Binder design against the Corallococcus DUF4265 domain-containing protein

Target sequence: MVMSGRRKVFFHLEQDEDGYPPVGTESLWCTPVGGGLFVLDNIPFFFRGATLGDSIEVEEEDGRLWYRATRRESGNSLLRLIVYDRMSLVGVVGELKRLGCSTEFDAAHRVVAVNVPGGVSLGEVRRYVAGAMTAGLVDCEEPILRQEWARSPGEGKS

Starting minibinder: SRVPTDEEQRYNALMRFFVQEYLDHPDHYEGEAFLKRKFRENMAFYELDPADAEEYFRDFKAMAAAN

Modelled complex:
Amino acid sequence: MVMSGRRKVFFHLEQDEDGYPPVGTESLWCTPVGGGLFVLDNIPFFFRGATLGDSIEVEEEDGRLWYRATRRESGNSLLRLIVYDRMSLVGVVGELKRLGCSTEFDAAHRVVAVNVPGGVSLGEVRRYVAGAMTAGLVDCEEPILRQEWARSPGEGKS
Amino acid sequence: SRVPTDEEQRYNALMRFFVQEYLDHPDHYEGEAFLKRKFRENMAFYELDPADAEEYFRDFKAMAAAN
């Protein structure tokens, strides 16, 4: 029997001119996959350089594993919602899951991290999110778009 | 007909959301102290009174165990 032990990997966060994100590090669960590589098992709330399913290189320092580089991109895209209307959270998360996404929620920062698998229509997800934004329920940024037709200059900005 | 109070609606929304989150990602909430802390953070998100946290956490655990 072969056991794959998940390890916590730490990610330095780059803060913008407005001081966002409000924390300097994020930790995520990752699975070792051989050759010194790990695969992300969480959807990042703040880190922008990799997402769920990506293979990464790490460096050990003082007993902690630190992100060093992304070696292989999954087909997954990453969206992040800021929840303005608390009563809508159940419905927003429910609809994203019905569309084929997975989500994780950080209540302290009101952030929904959204994984959009490569087989899920990013266009349909973006249409739903746009409606929720227009209704004042959420705001959204798109840190990682991996469906090629969805990319354009400036669309990745929050 | 009966209309739930605003507080009852927030309680129901908390439980619907957090029970499902726990059931979907039990490995993200290992350890009762960590789980309780995250539950309290979600209570705060729903603007529920922290004085009720021990009672509501027991309710949550009962609801999660019923699934």

Every structure and binding change described here was predicted by a model, and none was measured.

1. The first variant changed the binder's R to K at position 10, F to K at 17, D to N at 24 and F to L at 45. R10 had grazed target R86 and M87, D24 had paired with target K97, and both phenylalanines had rested against target L89 and F105. Set against the starting design, its predicted binding was far inferior. No reliable pose emerged, plausibly because lysine brought charge into a hydrophobic patch.

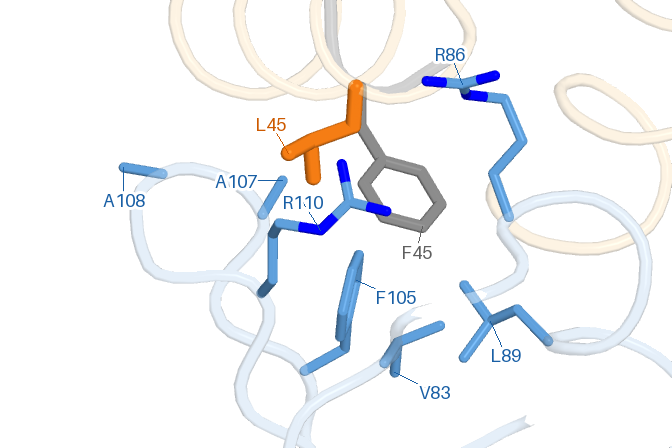
F to L at position 45 (old side chain gray, new orange), overlaid on the earlier pose near target R86, L89 and F105 (blue). Dashes in these pictures mark polar contacts in a single prediction; a bond that most other predictions lack is treated as absent in the text.

2. The changes were R to E at position 16, F to G at 45 and Y to W at 46. R16 had touched target V90, and both rings had touched target R86. They rendered the binder far less potent in the prediction. Its placement was uncertain, but glycine probably left the F45 site empty.

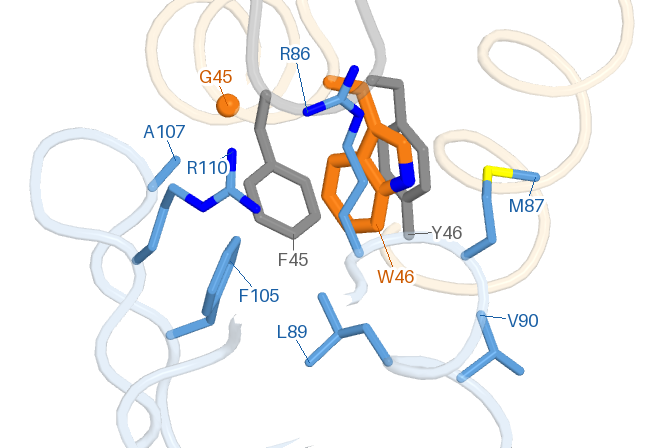
F to G at position 45 and Y to W at 46, near target R86, L89 and F105.

3. A to G at position 13, E to Q at 21 and E to D at 41 replaced residues that had respectively touched target M87, paired with K97, and grazed A107 and A108. The computed verdict was strongly destabilizing for binding, with no dependable pose. Glycine may have loosened the first helix, and glutamine could not keep a salt bridge.

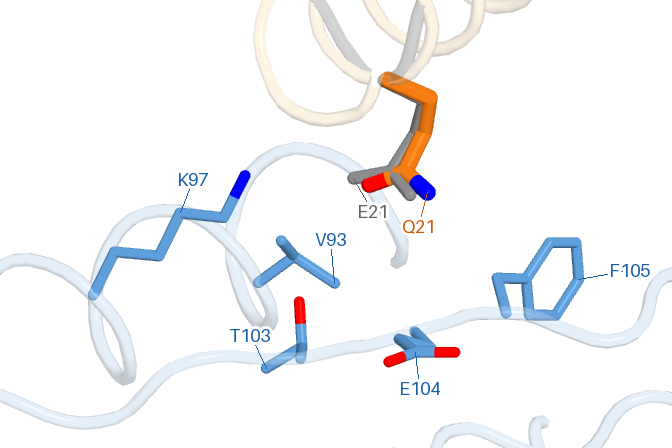
E to Q at position 21, overlaid near target K97 and F105.

4. This variant combined R to Y at position 10, H to S at 28, N to F at 42 and Y to D at 46. H28 had contacted target E104 and Y46 target R86, while R10 and N42 made glancing contacts. The model reported severely impaired binding and could not settle on a pose. Losing two packing rings may have contributed.

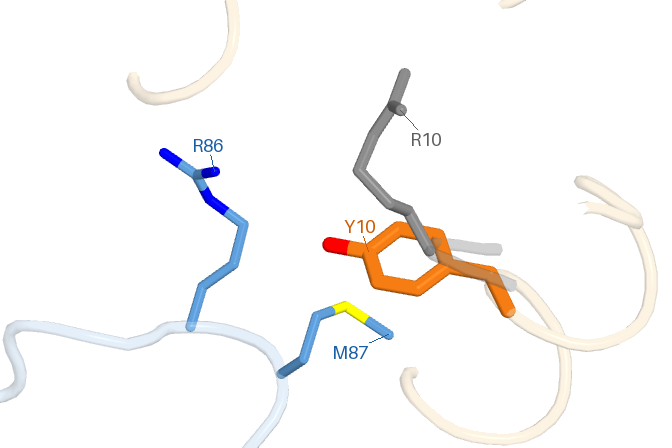
R to Y at position 10, overlaid near target R86 and M87.

5. Next came F to L at position 17, V to E at 19, D to E at 27 and Y to F at 46. F17 had covered target L89, V90, V93 and F105, D27 had paired with target R6, and Y46 had touched target R86. V19 had no lasting partner. Against the current lead, still the starting design, predicted binding was far inferior. No pose was trustworthy, though leucine may have underfilled the patch.

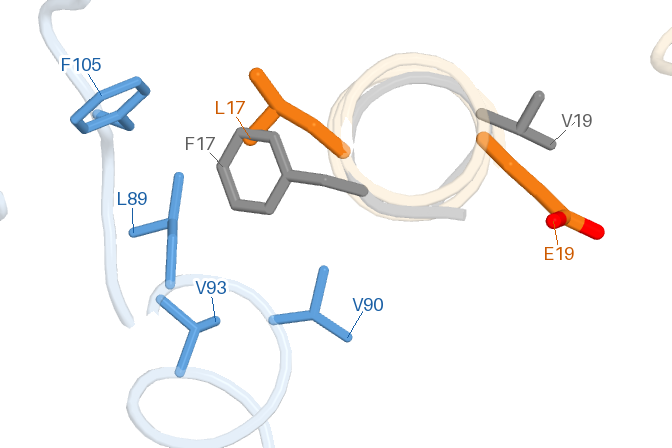
F to L at position 17 and V to E at 19, overlaid with target V93 and F105.

6. R to Q at position 10, Q to S at 20 and N to Q at 42 altered peripheral residues. R10 had grazed target R86 and M87, N42 had grazed target F105 and A107, and Q20 had no regular contact. Modelled potency fell sharply and the pose became uncertain. Those sparse contacts did not explain the loss.

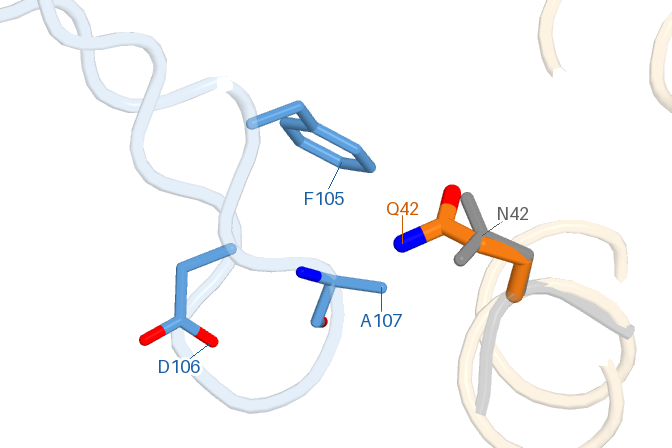
N to Q at position 42, overlaid near target F105 and A107.

7. The changes were Q to D at position 20, F to D at 45 and Y to F at 46. F45 had nestled among target V83, R86, L89, F105 and R110, with binder Y46 alongside. The predicted effect on binding was strongly destabilizing, leaving no credible pose. Burying aspartate probably cost more than the nearby arginines could repay.

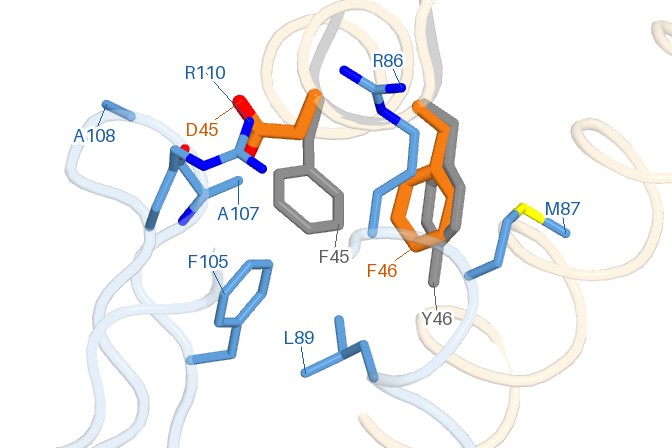
F to D at position 45 and Y to F at 46, overlaid near target R86 and R110.

8. F to L at position 17, E to L at 21 and F to I at 45 replaced both rings beside target F105 and one partner of target K97. The model returned greatly impaired binding and no firm placement. Hydrophobicity alone may not have substituted for aromatic shape, although a charge was also removed.

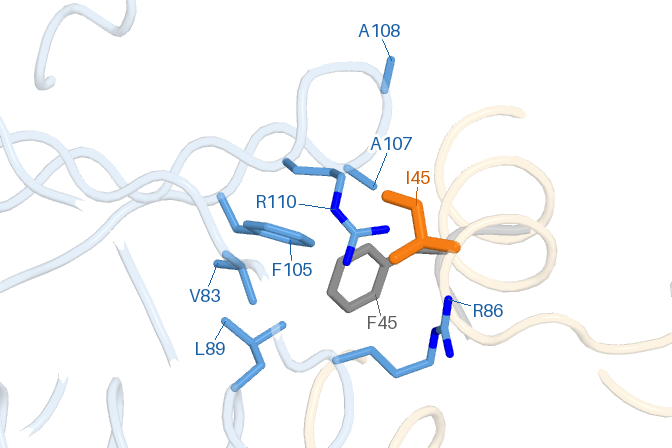
F to I at position 45, overlaid near target V83, L89 and F105.

9. This variant carried Q to R at position 9, D to E at 27 and Y to F at 46. The old residues had respectively grazed target M87, paired with R6 and leaned on R86. Compared with the current lead, predicted binding was inferior. R9 packed against target M87 and F46 against L89, but E27 only brushed target R6. The new packing may not have offset the lost contacts.

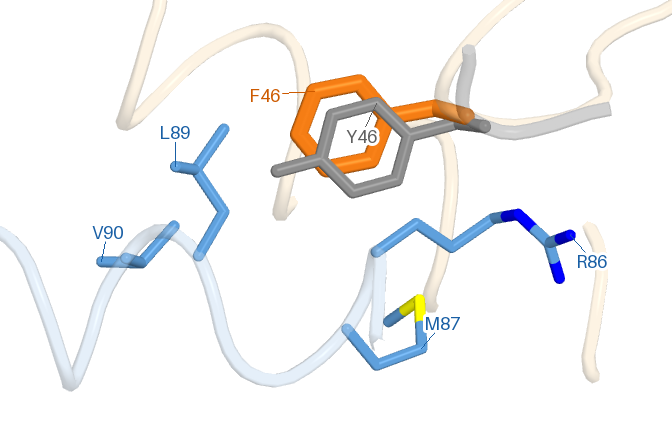
Y to F at position 46, near target R86 and L89.

10. The changes were R to A at position 16, E to P at 41, Y to Q at 46 and E to Q at 47. R16 had touched target V90, E41 had grazed target A107, and Y46 and E47 had held target R86. The binder became far less potent in the model, with no reliable pose. Proline plausibly disrupted the second helix, and Q47 lacked the charge for a salt bridge.

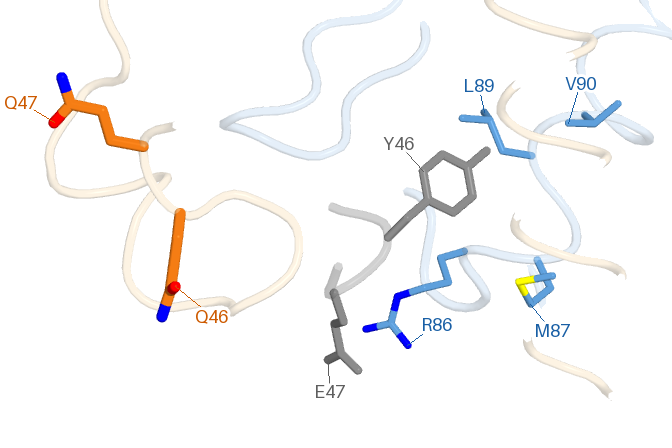
Y to Q at position 46 and E to Q at 47, overlaid near target R86.

11. F to V at position 17, E to R at 41 and E to Y at 47 replaced the ring over target V93, a light contact with target A107 and A108, and the acid paired with target R86. The computed verdict was strongly destabilizing for binding. The pose was unresolved, but reduced packing and a missing salt bridge were plausible causes.

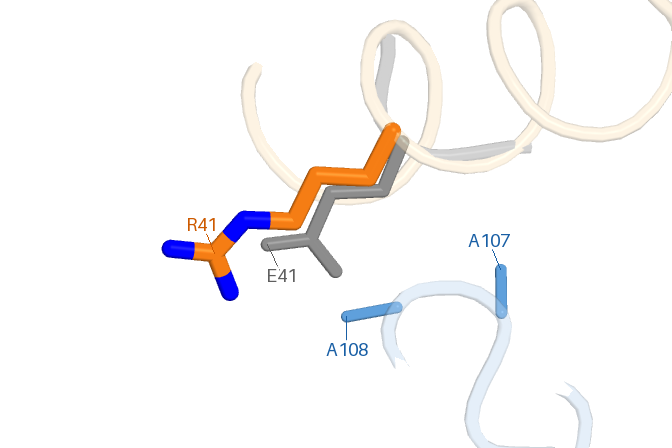
E to R at position 41, overlaid near target A107 and A108.

12. Next came Q to G at position 9, E to Q at 21, H to R at 28 and F to Y at 45, whose target neighbors had included M87, K97, E104 and V83, respectively. The model reported severely impaired binding. Y45 hydrogen-bonded to the target's V83 backbone, and R28 engaged target E104 and the D41 backbone. However, R28 approached the positive target R6 and Q21 lost the K97 pairing, which may have outweighed those gains.

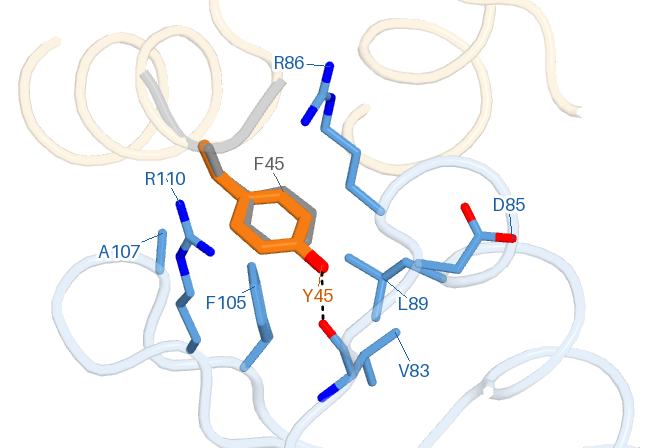
F to Y at position 45, near target V83, R86 and F105.

13. This variant combined A to R at position 13, F to L at 17, E to M at 21 and H to Y at 28. Their target partners had included M87, V93, K97 and E104, respectively. Beside the current lead, its predicted binding was far inferior and its placement doubtful. Arginine may have crowded a space suited to alanine, compounding the loss of the F17 ring.

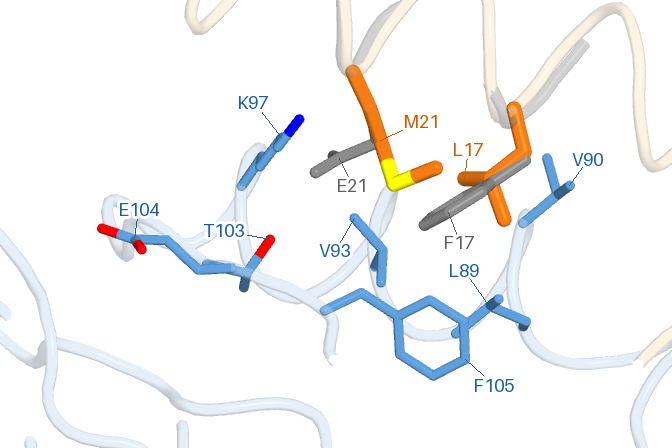
F to L at position 17 and E to M at 21, overlaid near target V93 and K97.

14. The changes were R to I at position 10, E to N at 21, D to Y at 24 and F to Y at 45. R10 and F45 had bordered target R86, and both acids had paired with target K97. Predicted potency dropped steeply, with no convincing pose. Leaving that lysine without either acid was one possible cause.

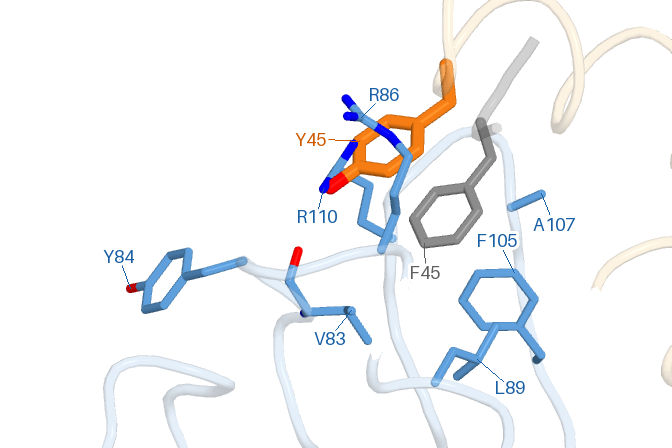
F to Y at position 45, overlaid near target V83 and R110.

15. Next came R to E at position 16, D to E at 27, Y to F at 46 and N to Q at 67. The first three had contacted target V90, R6 and R86, respectively, while N67 had no partner. The computed verdict was stabilizing for binding, and this variant became the current lead. E16 kept the V90 contact, E27 only brushed target R6, and F46 lay against both target R86 and L89. Variant 9 had shared E27 and F46, so the difference may have come from E16 or from keeping Q9, both meaning less positive charge near a basic target surface.

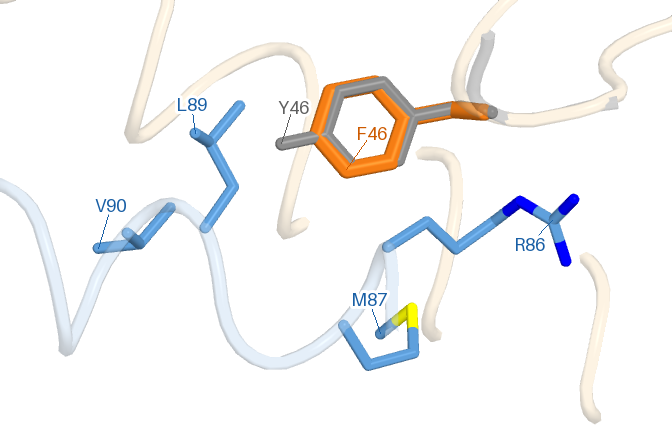
Y to F at position 46, near target R86, L89 and V90.

16. On this new lead, V to P at position 3, R to E at 37 and D to F at 52 replaced residues with no sustained target contact. The model reported essentially unaltered binding, and the changes were not kept. The new residues also stayed off the target, which probably explained the result.

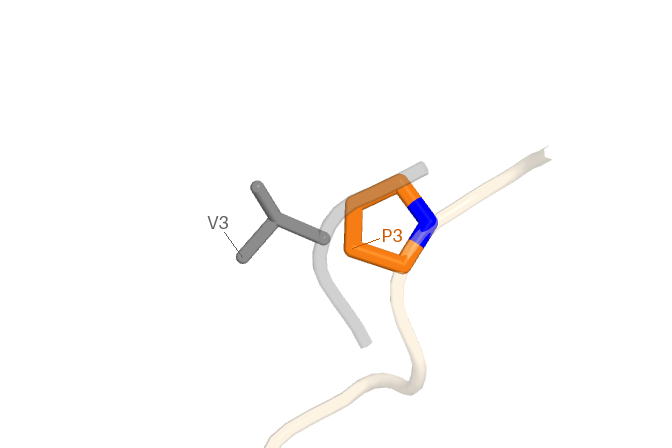
V to P at position 3, with no target residue close enough to draw.

17. V to P at position 3 was combined with P to K at 26 and F to D at 34, all sites without lasting target contact. Set against the current lead, predicted binding was superior, and all three were carried forward. None engaged the target directly. However, binder E21 traded target K97 for a hydrogen bond to the target's F105 backbone, and binder H25 gained contacts with target E104 and the T103 backbone. Removing proline may have let the end of the first helix resettle, though no change was tested alone.

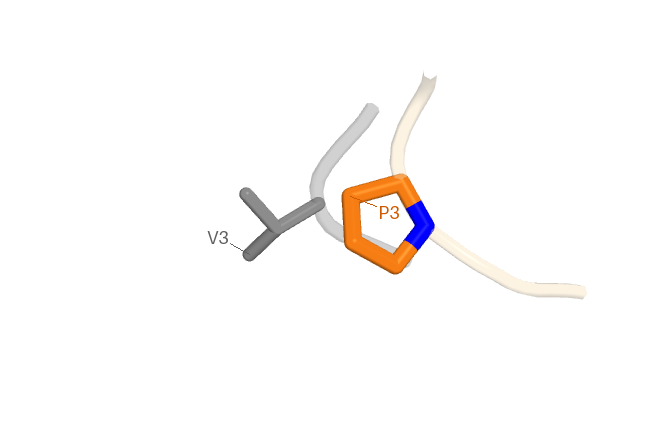
V to P at position 3, with no target residue in range.

18. The updated lead received E to L at position 16, F to Y at 17, E to K at 41 and E to R at 47. E16 and F17 had covered target V90, E41 had grazed target A107, and E47 had paired with target R86. These changes rendered the binder far less potent in the prediction. L16 lost contact, Y17 no longer reached target L89 or F105, and R47 faced the like-charged target R86. Repulsion and poorer packing were likely contributors.

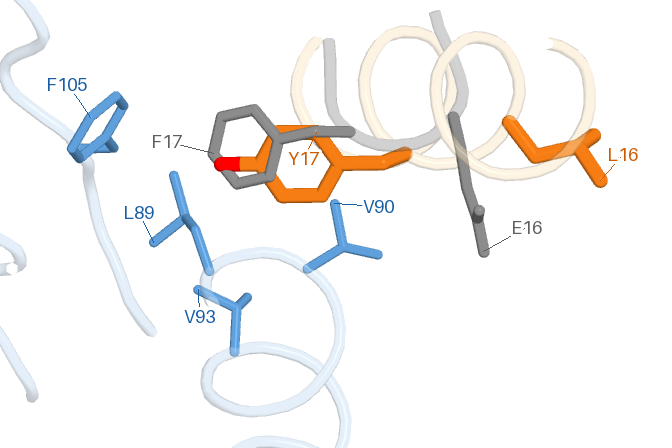
E to L at position 16 and F to Y at 17, near target V90 and V93.

19. E to V at position 21, H to F at 25 and E to L at 47 replaced residues that had bonded to the target's F105 backbone, T103 backbone and R86 side chain, respectively. The predicted effect on binding was strongly destabilizing. F25 and L47 still packed against the target, but all three polar links vanished, suggesting that nonpolar contact could not replace them.

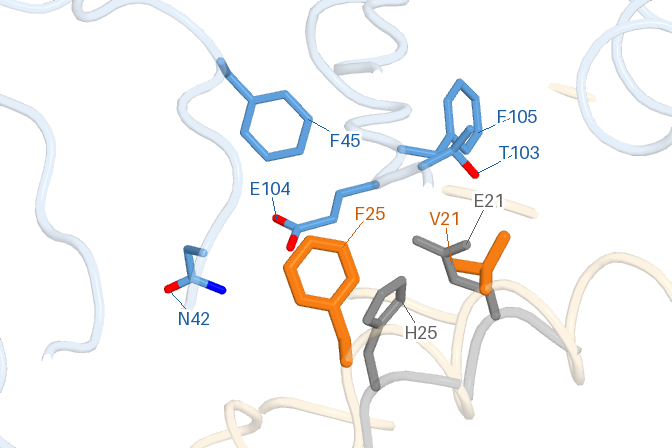
E to V at position 21 and H to F at 25, near target T103, E104 and F105.

Variant 17, which included the changes from variant 15, was the best design, with predicted binding far better than the start.

Final sequence: SRPPTDEEQRYNALMEFFVQEYLDHKEHYEGEADLKRKFRENMAFFELDPADAEEYFRDFKAMAAAQ

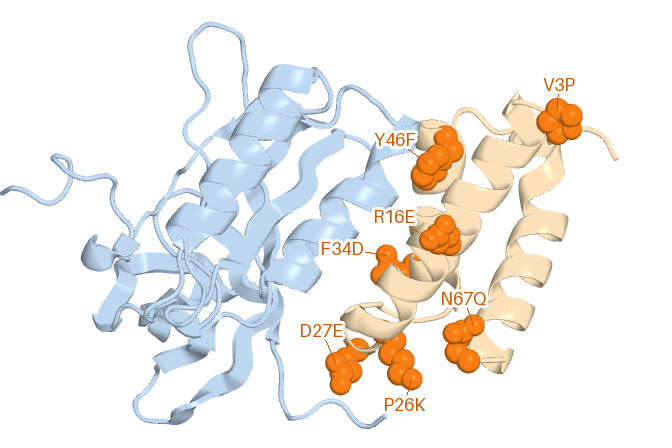
The final complex, with the target pale blue, the binder pale orange and changed side chains as orange spheres.

The predictions favored phenylalanine at binder positions 17 and 45, covering the hydrophobic surface around target L89 and F105. Every variant that replaced either fared far worse, although always alongside other changes. Around that core, the best design placed a small A13 against target M87, E16 against target V90, and F46 against target R86 and L89.

At the rim, the predictions favored acids at binder positions 47 and 24 for target R86 and K97, and hydrogen-bonding side chains at 21 and 25 for the backbone of the target's T103 to F105 strand. In the final model, binder H28 also engaged target W29, D41 and N42, and binder E30 paired with target K8.

The predictions argued against shrinking the core rings or making them polar, putting positive charge beside target R86 or R6, and swapping the rim's polar links for hydrophobic groups. They also suggested exploring positions outside the interface, where one set of changes improved modelled binding without touching the target.